A nanobody against an archaeal 4-vinyl reductase domain

The surface we are looking at combined a helical face, where hydrophobic and acidic side chains lay close together, with neighbouring loops rich in basic residues and the end of the chain. It belonged to an archaeal 4-vinyl reductase (4VR) domain-containing protein, and the binder was a nanobody.

Target sequence: MFRRFLEAYIDVCNNVVTSSANSVLMFEAGEQAAMDLKTSKIEDIQGEFEKSGMKVAIEVEKKKVRFRIKGLPMRGKECTYCDLLRGFFGGIARKHLDPRYYCKKGAECVPEDEEECIFVAELIG

Starting nanobody: QVQLQESGGGLVQAGGSLRLSCAASGTIGRIYQEGWYRQAPGKEREFVATIYSSGYADYADSVKGRFTISRDNAKNTVYLQMNSLKPEDTAVYYCAVLGPSERGARDFDDYWGQGTQVTVSS

The two are predicted to dock like this:
Amino acid sequence: MFRRFLEAYIDVCNNVVTSSANSVLMFEAGEQAAMDLKTSKIEDIQGEFEKSGMKVAIEVEKKKVRFRIKGLPMRGKECTYCDLLRGFFGGIARKHLDPRYYCKKGAECVPEDEEECIFVAELIG
Amino acid sequence: QVQLQESGGGLVQAGGSLRLSCAASGTIGRIYQEGWYRQAPGKEREFVATIYSSGYADYADSVKGRFTISRDNAKNTVYLQMNSLKPEDTAVYYCAVLGPSERGARDFDDYWGQGTQVTVSS
């Protein structure tokens, strides 16, 4: 039920505003979700995603954080949730690691290969 | 192209106050993430404050309770009110935004002002 509501909302927004404007709104919604989620450490998000059948691997490097997600619902080759997740993972990295982290680039997804997407948070500046 | 202009820096005695302004101009459409950063000589640039579209703000621990970030959307300007200034606050202050990259529709670039010097004397 709630996933279908979210998908319907995204579809309506894509038709009412430009897709680039909707992308920004989804990014900011993802950031808000990261701020609102109760987490004590960055790894706590893994359990939250597993509740919905998704696996998240987290790799922390000196100036980058990589989030690899598998099981993300896709619509063919389209990643419906990637703008939300980009905002979310950036927000999680800021919350737990460094307030200069942002996911500035779009996710890299391989939909034919287990629907895997990679999100990279990088330090601003 | 985005241009950011900081103002309001200067020399102030410890315990004093300054208000920094960052006016954005140019054709960028929506500015997504607005914030202040600072860099003291010989140190890495560090986060000071950010304001989200919701109006929610976040601060570095070292400035919480002393600094306040705010935005005037009509003027496309972000402010940093700095109270109870300490010599440790001496730095060049930069405003920065995330906005659409010129190279990709979904990518962001960070855009920076030239910086404004804040010097807090003891």
């Amino acid at each position: 039920m709630f996933r279908r509501f979210l998908e319907a909302y995204i579809d309506v927004c894509n038709n009412v505003v430009t897709s680039s404007a909707n992308s920004v709104l989804m990014f900011e919604a993802g950031e808000q979700a990261a701020m609102d989620l109760k987490t004590s450490k960055i790894e706590d998000i893994q359990g939250e995603f597993e509740k919905s059948g998704m696996k998240v691997a987290i790799e922390v490097e000196k100036k980058k954080v990589r989030f690899r997600i598998k099981g993300l619902p896709m619509r063919g080759k389209e990643c419906t949730y990637c703008d939300l997740l980009r905002g979310f993972f950036g927000g999680i990295a800021r919350k737990h690691l460094d307030p200069r982290y942002y996911c500035k680039k779009g996710a890299e997804c391989v939909p034919e290969d287990e629907e895997e997407c990679i999100f990279v948070a990088e330090l601003i500046g | 192209q985005v241009q950011l202009q900081e103002s309001g820096g200067g020399l102030v005695q410890a315990g004093g106050s300054l208000r920094l302004s960052c006016a954005a101009s140019g054709t960028i459409g929506r500015i997504y993430q607005e914030g202040w950063y600072r860099q003291a000589p010989g140190k890495e640039r560090e986060f000071v404050a950010t304001i989200y579209s919701s109006g929610y703000a976040d601060y570095a621990d070292s400035v919480k309770g002393r600094f306040t970030i705010s935005r005037d959307n009509a003027k496309n300007t972000v402010y940093l009110q700095m109270n109870s200034l300490k010599p440790e606050d001496t730095a060049v202050y930069y405003c920065a935004v995330l906005g659409p990259s010129e190279r990709g529709a979904r990518d962001f670039d960070d855009y920076w002002g030239q910086g404004t010097q804040v010097t807090v004397s003891s």

Residues are numbered sequentially along each chain, without an antibody scheme. At the outset, the nanobody's CDR1 and CDR2 lay on the target's helical face, around V24, E28, E31 and M35. CDR3 reached the target's F27, D83 and loop around K104, while the framework covered target P99, R100 and I124.

All structures and binding changes here were computed, and none was confirmed by measurement. Each mutant was made from, and compared with, the best design so far, called the parent.

1. With R30S+L98V introduced, binding was predicted to weaken. In the parent, the binder's R30 in CDR1 rested against target V24, and its L98 in CDR3 against target Y102 and K104. Both mutations shortened a contacting side chain, but the mutant could not be placed reliably on the target, and their effects could not be separated. The parent stayed.

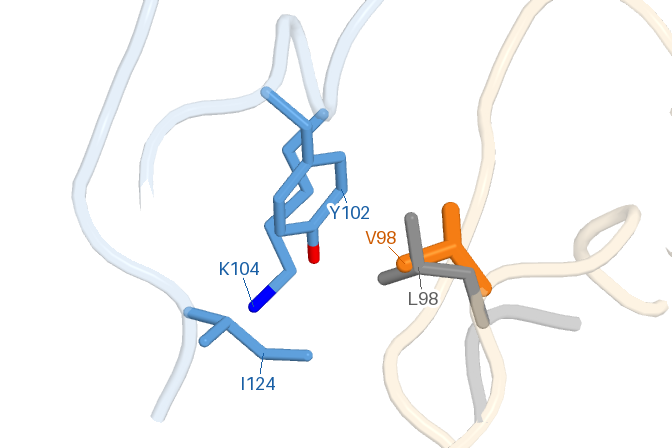
L98V beside target Y102, K104 and I124, with the old side chain gray, the new one orange and target residues blue, as in all close-ups. Dashes in these pictures mark polar contacts in a single prediction; the text goes by what most predictions agree on, which may be fewer bonds.

2. For S53D+D107Y, the prediction was strongly affinity-reducing. The binder's S53 in CDR2 had hydrogen-bonded to target E28, while its D107 in CDR3 touched target K105 and hydrogen-bonded to the backbone of G106. No dependable pose emerged. An aspartate facing a glutamate could be repelled, and a bulky tyrosine might fit the loop poorly, so either could have contributed. Both were dropped.

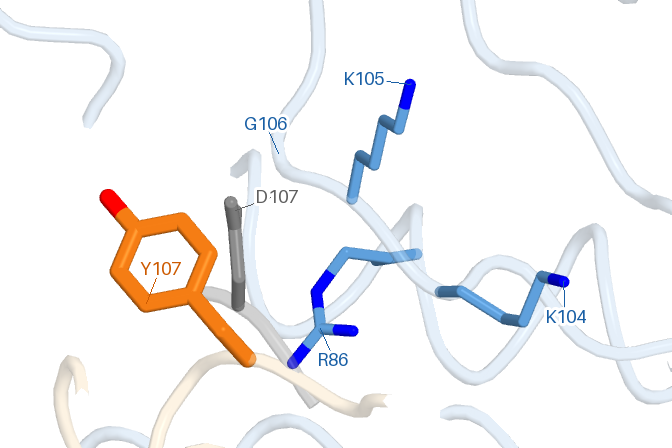
D107Y with target R86, K104, K105 and G106.

3. With Y56F+F108N, the target was expected to be held much more weakly. The binder's Y56 in CDR2 had leaned on target M35. Its F108 in CDR3 had sat against target F27, R86 and K104, with a backbone-to-backbone hydrogen bond to K104. The mutant's position was uncertain. Trading a ring for a small amide seemed more drastic than removing a hydroxyl, but this pair could not establish that. Neither was kept.

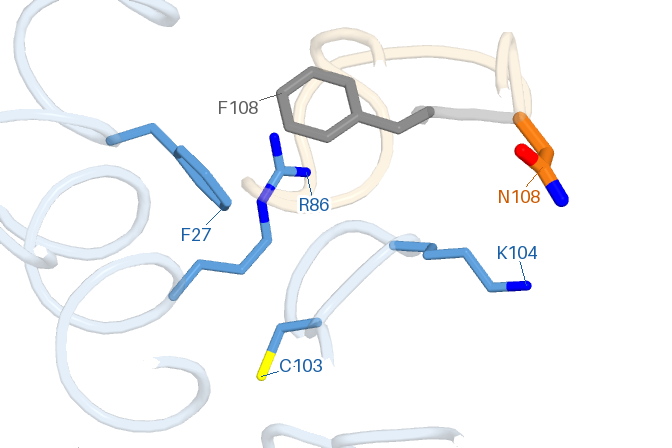
F108N, overlaid on the parent's pose, with target F27, R86, C103 and K104.

4. When Q33D+L98V was introduced, predicted binding improved. The binder's Q33 in CDR1 had simply touched target Y102. D33 kept that contact and added a hydrogen bond, despite lying near the like charge of target E31. V98 stayed on target Y102 and exchanged K104 for I124. Elsewhere, the binder's Y52 gained a hydrogen bond to target R94, while its D107 and F108 lost their packing on target K105 and R86, respectively. The new hydrogen bonds plausibly helped, though neither mutation could be credited alone. This mutant became the parent.

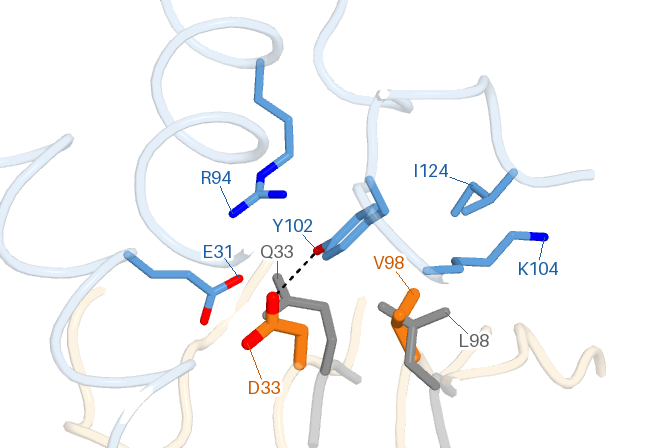
Q33D+L98V with target E31, R94, Y102, K104 and I124.

5. D109Q came out as strongly affinity-reducing in the prediction. The binder's D109 in CDR3 had only grazed target K104, yet the mutant had no convincing pose. So slight a contact did not explain the result; an effect on the shape of CDR3 was one possibility. The parent was retained.

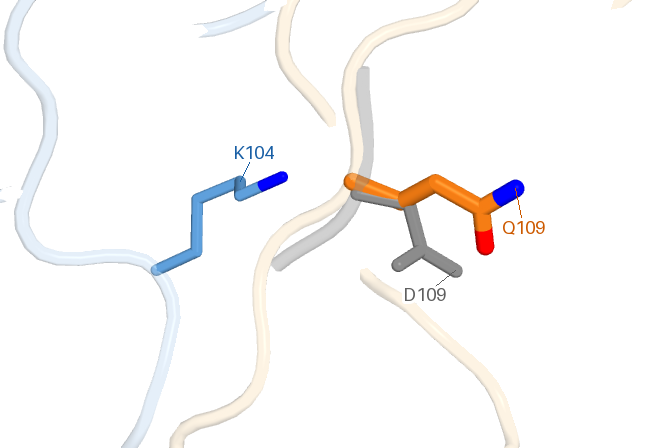
D109Q, overlaid on the parent's pose, with target K104.

6. With D58E+D110E, the modelled hold on the target was about equally tight. The binder's position 58 in CDR2 made no lasting contact before or after. In CDR3, E110 preserved the salt bridge to target K104, the packing on I124 and the hydrogen bond to the G125 backbone, and also packed against K104. The binder's F108 regained target R86, while its D33 lost packing on target Y102. Either acid apparently served at 110, and the parent stayed.

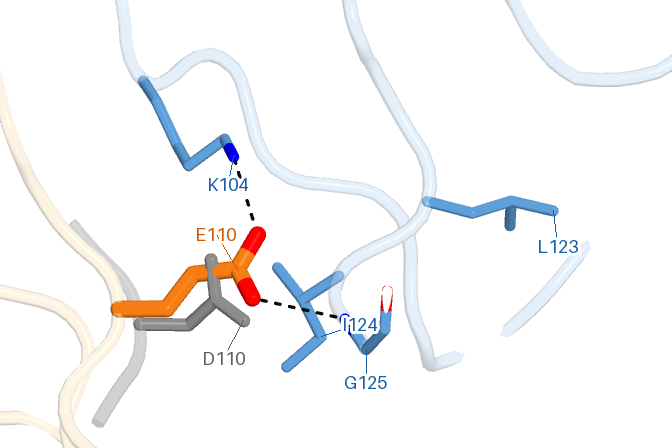
D110E with target K104, L123, I124 and G125.

7. Once F108E was introduced, predicted binding weakened sharply. In this parent, the binder's F108 lay against target V24, F27 and K104. Glutamate might seem a good partner for that lysine, but no reliable pose was found. Putting a charge against the valine and phenylalanine was probably too costly, and the mutation was discarded.

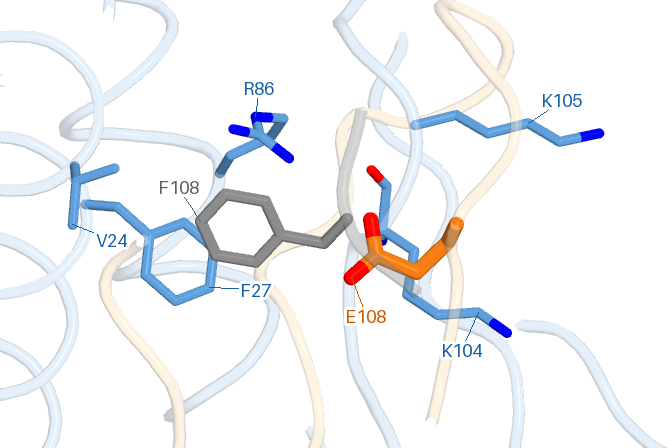
F108E, overlaid on the parent's pose, with target V24, F27, R86, K104 and K105.

8. The computed verdict on Y32T was affinity-enhancing. The binder's Y32 in CDR1 had no persistent target contact in the parent. The smaller threonine nestled against target V24, F27 and E28 and hydrogen-bonded to E28. Nearby, the binder's R30 gained packing on target V24 and L25 and a salt bridge to E28, although its V98 lost target I124. Threonine's methyl and hydroxyl suited this mixed patch, and removing the ring probably let CDR1 settle closer. This mutant became the parent.

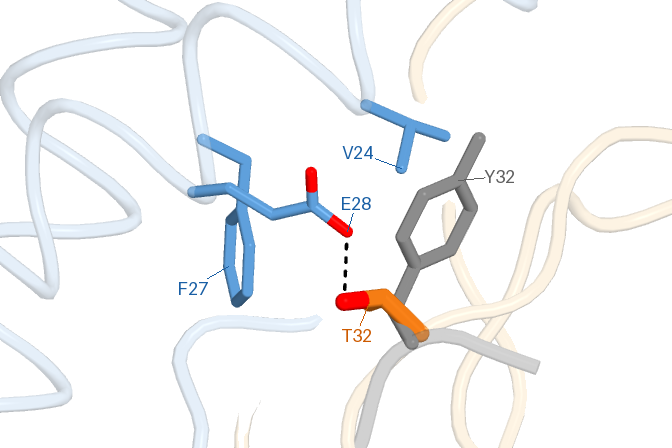
Y32T with target V24, F27 and E28.

9. With F108V+D109N, the target was predicted to be held about as tightly. The binder's V108 kept target F27 and K104, including the backbone hydrogen bond, but lost V24 and R86. N109 brushed K104 as the aspartate had. The binder's R30 gained packing on target E28, and its T32 lost target V24. In this pairing, a smaller hydrophobic residue sufficed at 108 and no charge was needed at 109, suggesting that glutamine's earlier trouble lay in its length. The parent stayed.

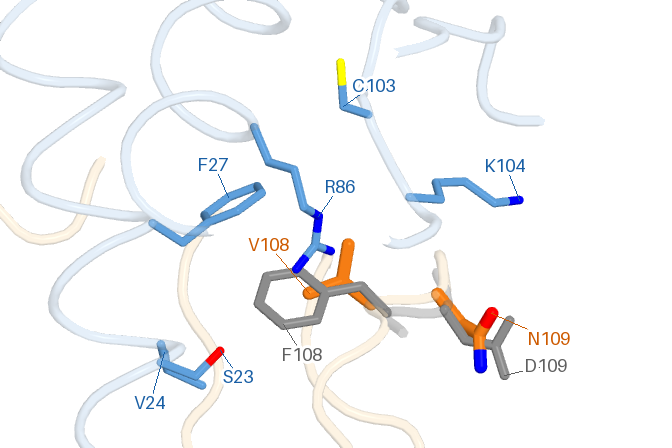
F108V+D109N with target S23, V24, F27, R86, C103 and K104.

10. On introducing Y52E, modelled binding fell steeply. The binder's Y52 in CDR2 had packed against target E31 and M35 while hydrogen-bonding to R94. The mutant could not be positioned with confidence. Glutamate presumably gave up the ring's packing and brought a negative charge near target E31, outweighing any attraction to the arginine. It was not kept.

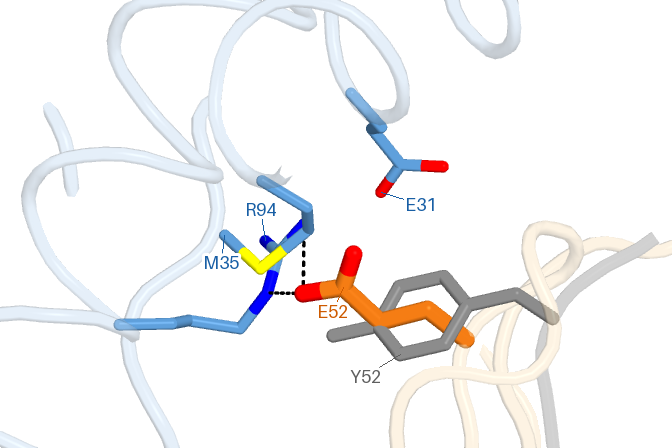
Y52E with target E31, M35 and R94.

11. S53K was predicted to be strongly affinity-reducing. The binder's S53 sat against target E28, so a positive charge looked like a natural match, but the mutant found no trustworthy pose. There may have been too little room for a long side chain. Serine remained.

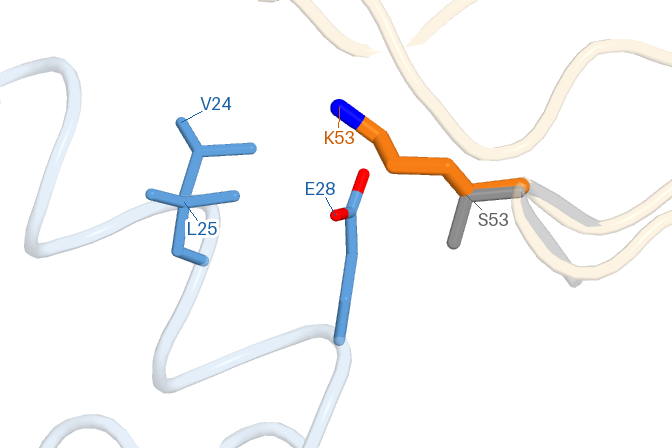
S53K, overlaid on the parent's pose, with target V24, L25 and E28.

12. With D33K+R106S, the expected hold on the target was far weaker. By now, the binder's D33 also formed a salt bridge with target R94. K33 kept the contacts with target Y102 but faced R94 with a like charge. In CDR3, S106 retained the backbone hydrogen bond to target R86 but lost the arginine's salt bridge to D83. Hydrogen bonds from the binder's T32 and Y52 to target E28 and R94 also disappeared. Either lost salt bridge could have mattered, and both mutations were dropped.

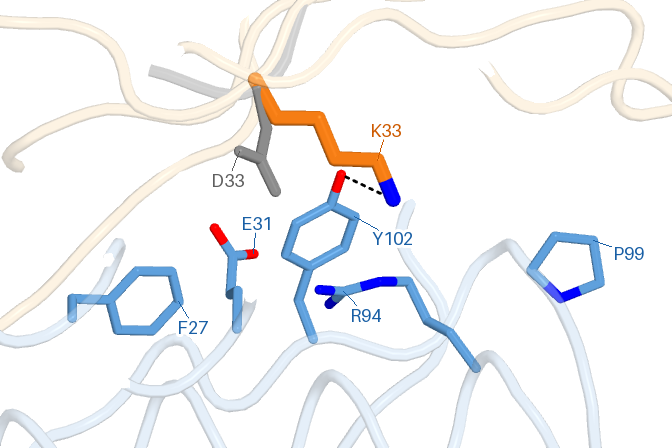
D33K with target F27, E31, R94, P99 and Y102.

13. When D33Y was introduced, binding was predicted to weaken greatly. The tyrosine packed on target Y102 and I124, but gave up the aspartate's salt bridge to R94 and hydrogen bond to Y102. The binder's T32 lost target V24 and E28 and hydrogen-bonded to Y102 instead. Extra packing by the binder's R30 on target E28, and its F47 on target R100, did not compensate. A small acid seemed to suit this spot better, even beside target E31, and D33 stayed.

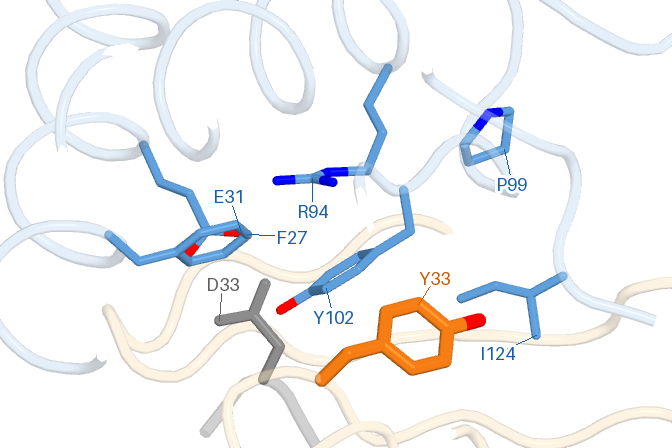
D33Y with target F27, E31, R94, P99, Y102 and I124.

14. For T32D, the prediction was affinity-reducing. The binder's D32 still touched target F27 and E28, but lost V24 and the hydrogen bond to E28. It also sat close to both target E28 and E31, where repulsion was likely. Unlike its neighbour at 33, this aspartate had no salt bridge to offset that cost. Threonine was retained.

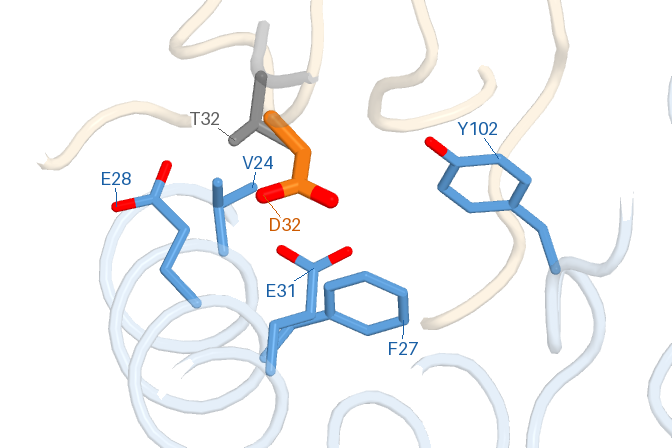
T32D with target V24, F27, E28, E31 and Y102.

15. With S53R, the target was held much more weakly in the model. Arginine touched target E28, as serine had, without forming a salt bridge. Meanwhile, the binder's T32 lost target V24 and its Y37 lost target R100. As with lysine, bulk may have disturbed the fit, and the parent stayed.

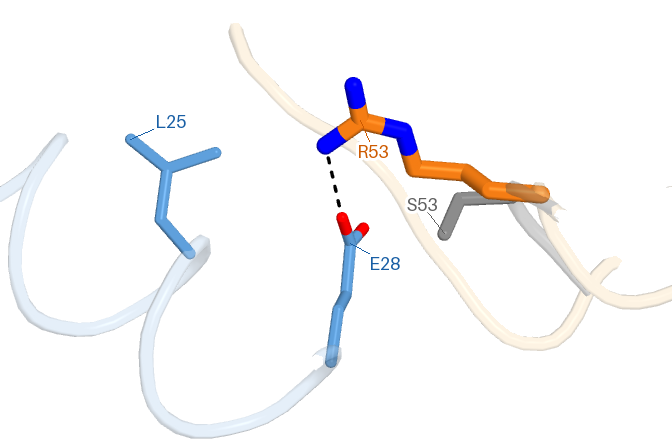
S53R with target L25 and E28.

16. With F108N introduced alone, predicted binding dropped sharply. The binder's F108 had covered target V24, F27, R86 and K104, and the mutant had no credible pose. Asparagine was therefore damaging even without Y56F. Together with the glutamate and valine mutants, this suggested a need for hydrophobic character at 108. Phenylalanine stayed.

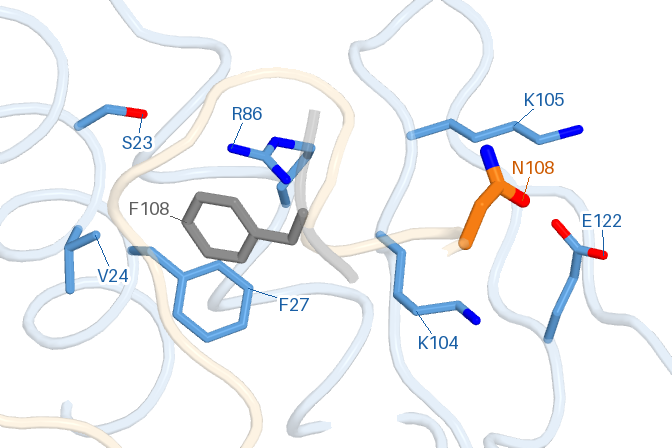
F108N, overlaid on the parent's pose, with target S23, V24, F27, R86, K104, K105 and E122.

The best design overall was the eighth mutant, carrying Y32T+Q33D+L98V. It was predicted to bind far better than the starting nanobody, with moderate confidence in the modelled interface.

Final nanobody: QVQLQESGGGLVQAGGSLRLSCAASGTIGRITDEGWYRQAPGKEREFVATIYSSGYADYADSVKGRFTISRDNAKNTVYLQMNSLKPEDTAVYYCAVVGPSERGARDFDDYWGQGTQVTVSS

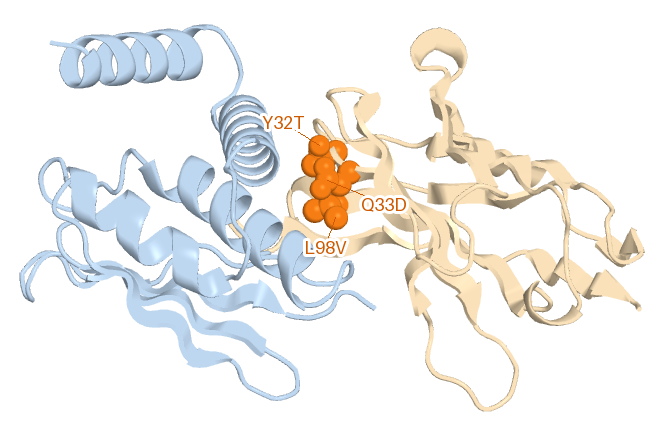
The final complex, with the target pale blue, the binder pale orange and side chains that differ from the start as orange spheres.

So what did this target want? In CDR1, the predictions favored a small, uncharged threonine at 32 against target V24, F27 and E28, and a short acid at 33 reaching target R94 and Y102. In CDR2, they favored tyrosine at 52 and a small serine at 53. In CDR3, they favored a hydrophobic residue at 108 against target F27, a short polar residue at 109, and either acid at 110 beside target K104. The binder's R30 and R106 supplied salt bridges and its V98 packed on target Y102, though none was tested alone. Its framework contacts, from Y37, R45, F47 and W112, were never varied.

The predictions argued against aspartate at binder position 32, tyrosine at 33, glutamate at 52, long basic residues at 53, polar or charged residues at 108, and glutamine at 109. An opposite charge nearby on the target was not enough: the favored side chains also appeared to fit the space and the neighbouring hydrophobic surface.